The target was acylphosphatase from Bacillota: MIRERLIISGNISEGGIRYFVQMKSSTLSLSGYVKRGLEGDIIVEAQGEKENIDKLKEKLKIGNGFFKVSEIKAEKIDIVSGEKFFAIK

The starting design was a 64-residue minibinder: NDLPFSEEIYLEEAREMFRGAMRKYLAKGYSEEEARRMAIEVVIFQMAKSEELARLVRRELERQ

The predicted pose of the binder on its target:
């Protein structure tokens, strides 16, 4: 179990990317959150199995047909104890 | 519903997906009327896991 912060950029201002991230993360048994950053980027903190965080990144590169991810910057961060759900902020 | 976020956030995401779908369909050459119908249906297909949610999303997007 690890936690990563993802900074996502691209053509992502529309297309429902936060809902996409929440649904995929919940299916992958990840906890954390997604929000839109002040610069228009998408910020994700995802906690769970490393393999499932990597699967989330791959699903983001595929998208839902209505947004396009250009780059995902990832950094490992400290675990949050007792976190059960994946939220949209 | 069992959403881990508020109805307000859910509908905001539905509106965002609708706008992205509209942009894509208009770019493909569909008329505005055709694009709107297609965009509403795809948002419902992707987001609405129940008949109740489908009615909620349709009602909201028909105002767009």
């Amino acid at each position: 179990m690890i936690r990563e912060r993802l900074i996502i950029s691209g053509n992502i201002s529309e297309g429902g990317i936060r809902y996409f991230v929440q649904m995929k993360s919940s299916t992958l048994s990840l906890s954390g959150y997604v929000k839109r950053g002040l610069e228009g980027d998408i910020i994700v903190e995802a906690q769970g199995e490393k393999e499932n965080i990597d699967k989330l990144k791959e699903k983001l590169k595929i998208g839902n047909g209505f947004f396009k991810v250009s780059e995902i910057k990832a950094e490992k961060i400290d675990i949050v104890s007792g976190e059960k759900f994946f939220a949209i902020k | 519903n069992d959403l881990p976020f508020s109805e307000e956030i859910y509908l905001e995401e539905a509106r965002e997906m609708f706008r992205g779908a509209m942009r894509k369909y208009l770019a493909k050459g569909y008329s505005e009327e055709e694009a709107r119908r297609m965009a509403i249906e795809v948002v419902i297909f992707q987001m609405a896991k129940s008949e109740e949610l489908a009615r909620l999303v349709r009602r909201e997007l028909e105002r767009q």

The site combined a target loop running from Ser13 to Gly16, the adjoining helix bearing Arg18, Tyr19 and Gln22, a second loop from Asn64 to Phe66, and Ile88. The binder's first helix supplied most of the contacts, helped by the preceding loop and the second helix. All structures and binding outcomes described here were computed rather than measured. Each step edited the best design so far, called the incumbent, and was compared with it.

Step 1 combined E16F, Q46N and K49R, and the predicted effect on binding was strongly negative. In the binder's first helix, Glu16 had formed salt bridges with target Arg18 and Arg36 and a backbone hydrogen bond with Gly15. Binder Gln46 had bonded to the backbone of target Asn64, while loop residue Lys49 lay at the interface's edge. The variant could not be placed reliably, so its contacts were unknown, although phenylalanine cannot form salt bridges and asparagine has less reach than glutamine.

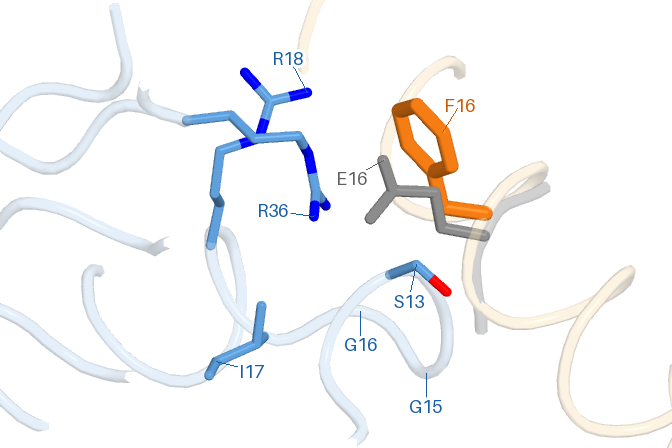
E16F is shown near target Gly15, Arg18 and Arg36, with the old side chain gray, the new one orange and target residues blue. These views use one predicted model apiece and draw its polar contacts as dashes; only those that persist from model to model count as bonds in the text.

Step 2 paired Q46F with M47L, which, per the model, probably impaired recognition of the target severely. Both positions lay in the binder's second helix, where Gln46 had bonded to target Asn64 and Met47 had rested against target Tyr19. No dependable bound structure emerged. Losing a polar group or branching a flexible side chain could each have spoiled the fit.

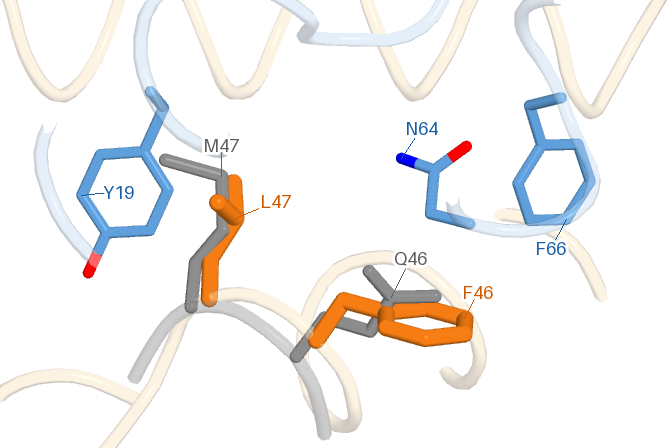
Q46F and M47L are shown with target Tyr19, Asn64 and Phe66.

Step 3 made I9Y, and the variant's predicted grip on the target was far looser than before. Binder Ile9, early in the first helix, had made a hydrophobic contact with target Ile88. The new arrangement was too uncertain to read, but this single edit suggested that the spot was poorly suited to a larger ring with a polar tip.

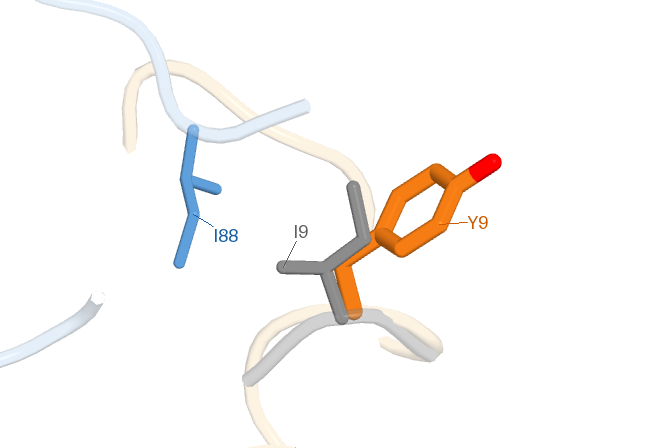
I9Y is shown beside target Ile88.

In step 4, predicted affinity after Q46M stood below that of the incumbent. Binder Met46 lay against target Asn64 but lacked the amide with which glutamine had bonded to its backbone. Binder Met17 also gained contact with target Gly16. The hydrogen bond was apparently worth more than the added packing.

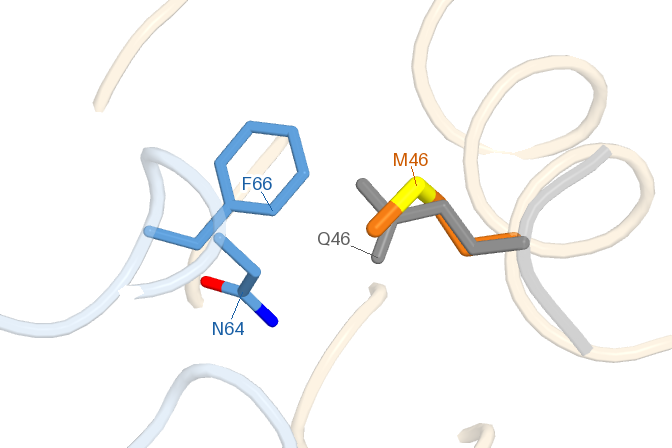
Q46M is shown with target Asn64 and Phe66.

When step 5 introduced F5Y, E12H and M17V, binding was predicted to weaken greatly. In the binder's opening loop, Tyr5 kept phenylalanine's contacts with target Tyr19, Gln22 and Ile88. In the first helix, His12 gave up the salt bridge to target Arg18, and the shorter Val17 reached target Phe66 but no longer Gly15.

Neighbors shifted too. Binder Glu16 exchanged its bridge to target Arg18 for contacts with Glu14 and Gly16, binder Arg19 stopped packing against target Glu14, and binder Lys24 lost its bond to target Gly65. Poorer charge pairing may have contributed, but no single edit could be blamed.

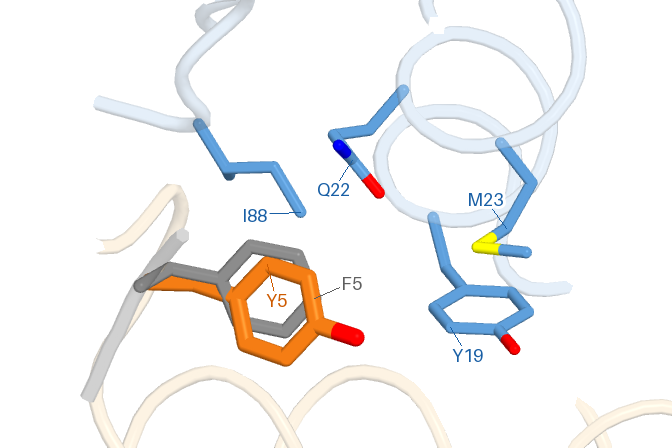
F5Y is shown among target Tyr19, Gln22, Met23 and Ile88.

Taken alone, the K24Y variant of step 6 was expected to bind less tightly than the incumbent. Binder Lys24, late in the first helix, had both leaned on target Phe66 and hydrogen-bonded to the Gly65 backbone. Tyrosine retained only the Phe66 contact. A flexible chain ending in an amine seemed to suit this loop better than a rigid ring.

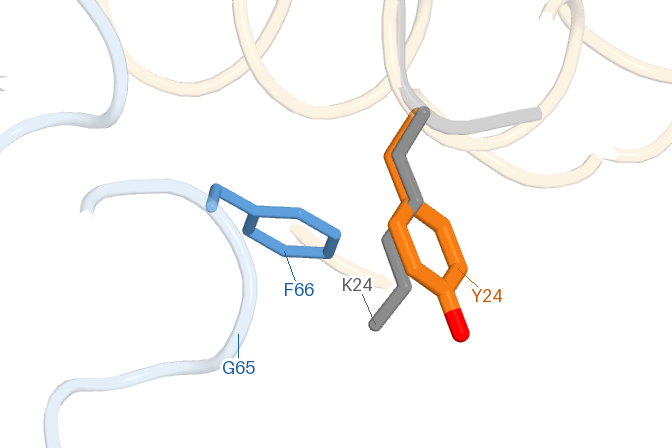
K24Y is shown with target Gly65 and Phe66.

Step 7 joined F5L and M17F, with a strongly negative effect on computed binding. Binder Phe5 had spanned target Tyr19, Gln22 and Ile88, and binder Met17 had fitted against target Gly15 and Phe66. The variant had no trustworthy placement. Shrinking one hydrophobic side chain while enlarging the other may have upset the match between the surfaces.

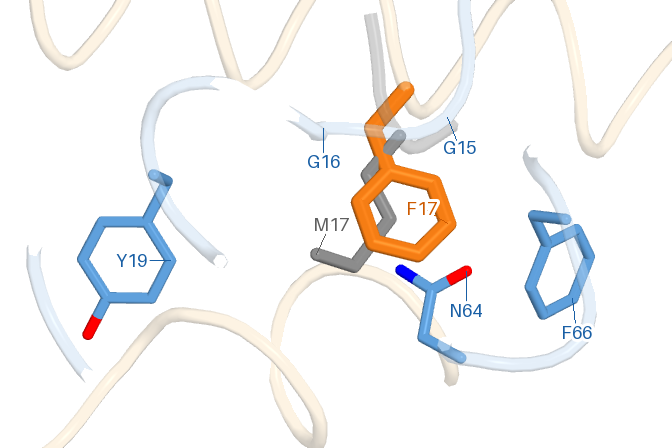
M17F is shown near target Gly15, Gly16, Tyr19, Asn64 and Phe66.

Step 8 brought E16M, R19M and A21I, which the model suggested would badly impair recognition. The methionines removed the charges that had paired binder Glu16 with target Arg18 and Arg36, and binder Arg19 with target Glu14. Isoleucine added bulk where binder Ala21 had met target Phe66. Either lost charge or crowding was plausible, but the complex was too uncertain to distinguish them.

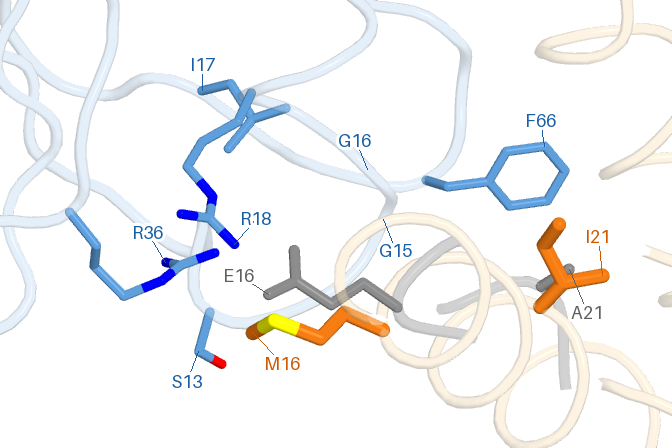
E16M and A21I are shown with target residues including Gly15, Arg18, Arg36 and Phe66.

Step 9 made G20A and F45A, and the modelled grip was tighter than before. Binder Gly20, in the first helix, had only grazed the target, whereas Ala20 settled against target Phe66. Binder Glu16 also gained contact with target Glu14. Position 45, in the second helix, made no lasting target contact in either form. Alanine can fill a small gap and favors a helix more than glycine does, which offered an explanation, though the edits were not separated. Both were carried forward.

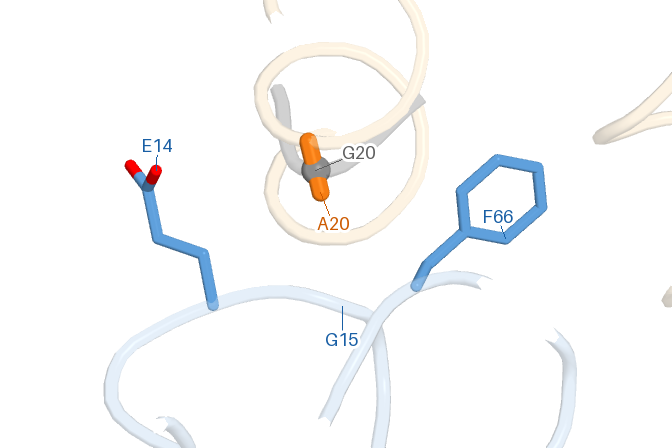
G20A is shown with target Glu14, Gly15 and Phe66.

In step 10, computed affinity after E16S, Q46M and L53Q stood above that of the incumbent. Binder Ser16 surrendered glutamate's salt bridges and its contact with target Glu14. It kept the backbone bond to target Gly15 and added hydrogen bonds to the backbones of Gly15 and Gly16. Glycines leave a loop's backbone accessible, which may suit a short hydroxyl side chain.

Binder Met46 traded glutamine's hydrogen bond for packing against target Asn64 and Phe66, and binder Met17 gained contact with target Gly16. Position 53, in the third helix, stayed outside the interface. All three edits entered the new incumbent, with their separate contributions unresolved.

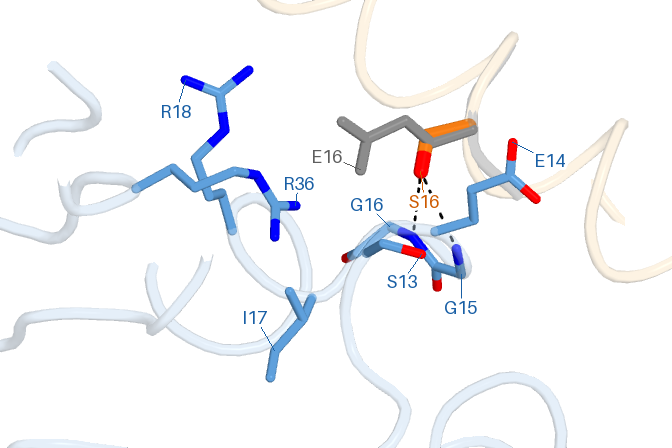
E16S is shown with target residues including Glu14, Gly15, Gly16, Arg18 and Arg36.

When step 11 introduced S16M, binding was expected to weaken sharply. Binder Met16 touched target Glu14 and preserved the backbone bond to Gly15, but serine's additional bonds to the two glycines disappeared. Binder Met17 also lost target Phe66. This suggested that a long nonpolar side chain could not replace polar contacts here and disturbed the packing next door.

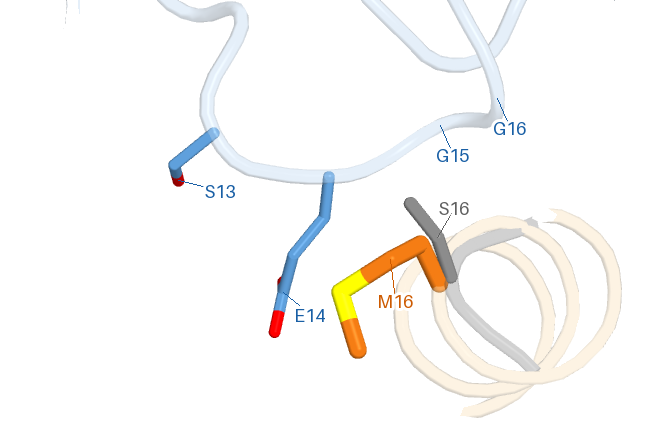
S16M is shown against target Ser13, Glu14, Gly15 and Gly16.

Taken together, E12V, M17I and K49Y in step 12 gave a variant predicted to bind less tightly than the incumbent. Binder Val12 could not continue glutamate's salt bridge with target Arg18. Binder Ile17 kept methionine's partners, and Tyr49 lay against target Met23, as lysine did in the incumbent. Farther away, binder Pro4 and Phe5 lost target Gln22, and Phe5 also lost target Tyr19. The missing bridge and the loosened loop were both possible causes.

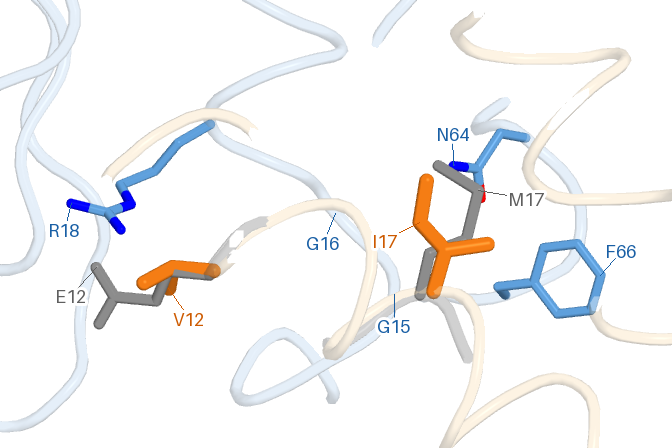
M17I and E12V are shown with target Gly15, Gly16, Arg18, Asn64 and Phe66.

Step 13 made R19N, and its predicted effect on binding was neutral. Binder Asn19 still rested against target Glu14, with a hydrogen bond replacing arginine's salt bridge. A neutral polar partner thus appeared sufficient, perhaps because binder Arg23 still paired with the same glutamate. The incumbent kept Arg19.

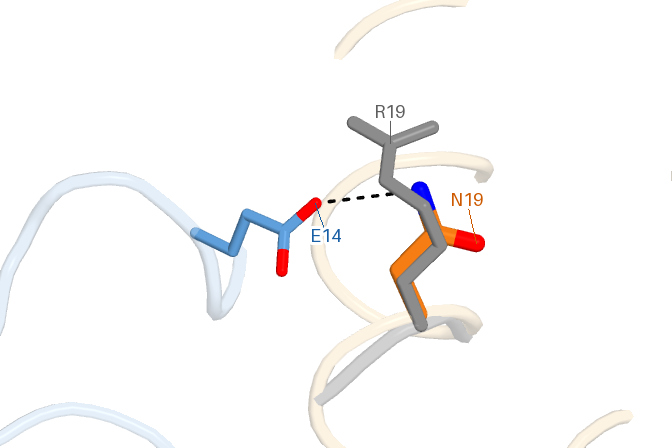
R19N is shown beside target Glu14.

Step 14 tried M17F by itself, and per the model it probably impaired recognition. Binder Phe17 reached target Gly15, Gly16 and Phe66, just as methionine had, but binder Met46 lost its contacts with target Asn64 and Phe66. The rigid ring may have crowded this shared patch. An edit can preserve its own contacts while costing a neighbor's.

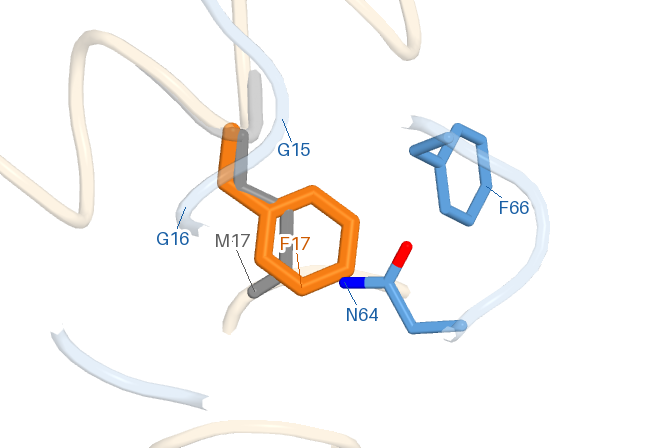
M17F is shown with target Gly15, Gly16, Asn64 and Phe66.

Step 15 paired S6P with K28E, and the computed grip was about as tight as before. Neither binder position, 6 in the opening loop or 28 in the first helix, engaged the target consistently before or after. Binder Lys24 lost its hydrogen bond to target Gly65 without evident cost, so that bond alone might not explain the earlier K24Y result. Neither edit was retained.

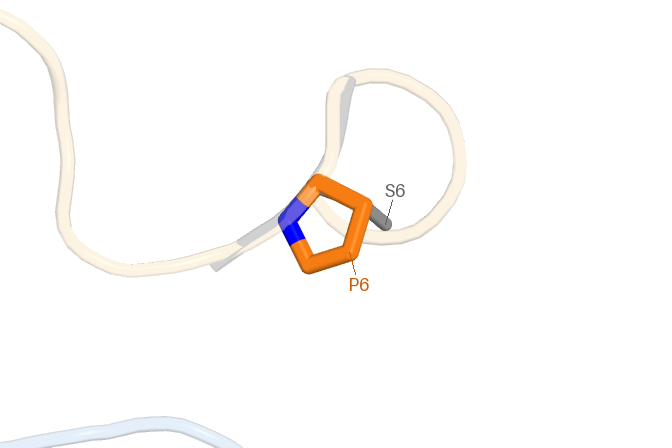
S6P is shown with no target residue close enough to be drawn.

In step 16, predicted affinity after M46Q stood above that of the incumbent. Restoring the binder's glutamine gave up packing against target Asn64 and Phe66 and recovered the hydrogen bond to the Asn64 backbone. This agreed with step 4 and implied that step 10 had improved despite its methionine. Gln46 was carried forward.

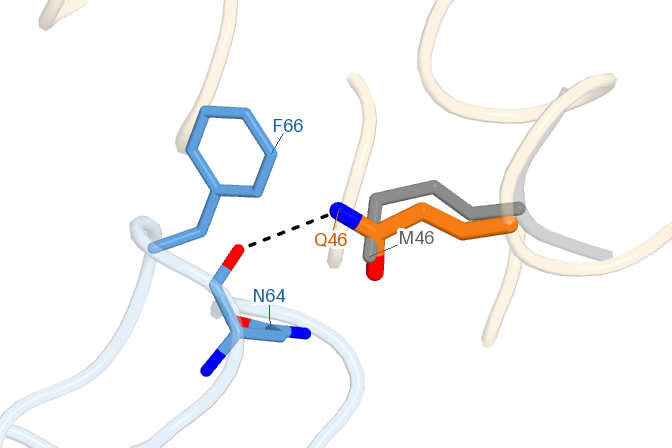
M46Q is shown with target Asn64 and Phe66.

When step 17 introduced S6P and Q46M, binding was predicted to weaken. Binder Pro6, like serine, stayed clear of the target, while Met46 again exchanged the hydrogen bond for packing against target Asn64 and Phe66. Methionine was the likelier cause, since steps 4 and 16 had each isolated that comparison.

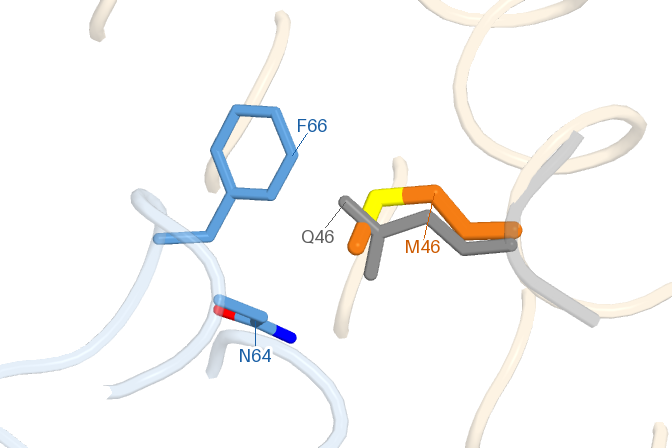
Q46M is shown beside target Asn64 and Phe66.

Taken alone, the R23H variant of step 18 was expected to bind about as tightly as the incumbent. Binder Arg23, in the first helix, had formed a salt bridge with target Glu14, whereas histidine made no persistent contact. Binder Ser16 gained a hydrogen bond to that glutamate, which may have compensated. The edit was not kept.

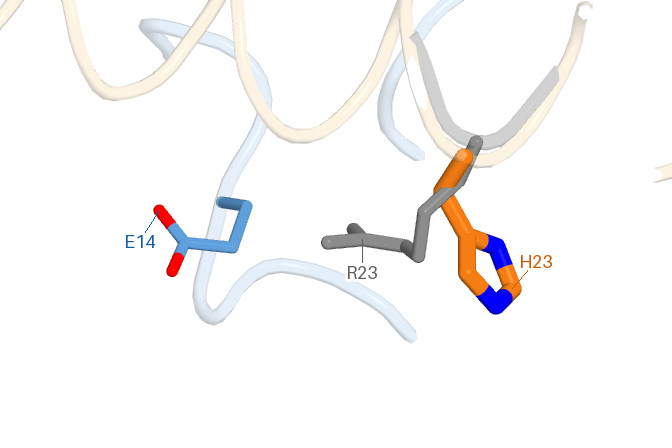
R23H is shown beside target Glu14.

The best design overall came from step 16 and differed from the start by E16S, G20A, F45A and L53Q. It ranked far above the start in predicted binding, with a confidently modelled interface.

Its sequence was: NDLPFSEEIYLEEARSMFRAAMRKYLAKGYSEEEARRMAIEVVIAQMAKSEEQARLVRRELERQ

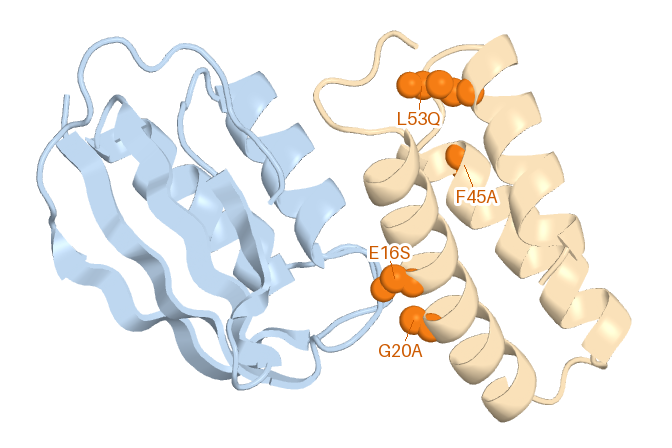
The whole final complex is shown with the target pale blue, the binder pale orange and the side chains that differ from the start as orange spheres.

Against this target, the predictions favored a binder that hydrogen-bonded to the backbones of both loops: a small polar Ser16 facing target Gly15 and Gly16, and the amide of Gln46 reaching target Asn64. Around target Phe66, they favored close hydrophobic packing from the binder's flexible Met17 and small Ala20 and Ala21, alongside Lys24, Tyr25 and Val42. Binder Phe5, Ile9, Tyr10 and Met47 covered the patch around target Tyr19 and Ile88, while acidic Glu12 and Glu13 paired with target Arg18. Support was firmest at binder positions 9, 16, 17, 24 and 46, where single edits were compared; the others rested on combined edits or modelled contacts.

The salt bridges to target Glu14 appeared dispensable one at a time. The changes to avoid, by these predictions, were methionine at binder positions 16 and 46, where it displaced hydrogen bonds, and aromatic rings at positions 9, 17 and 24, where slimmer side chains fared better.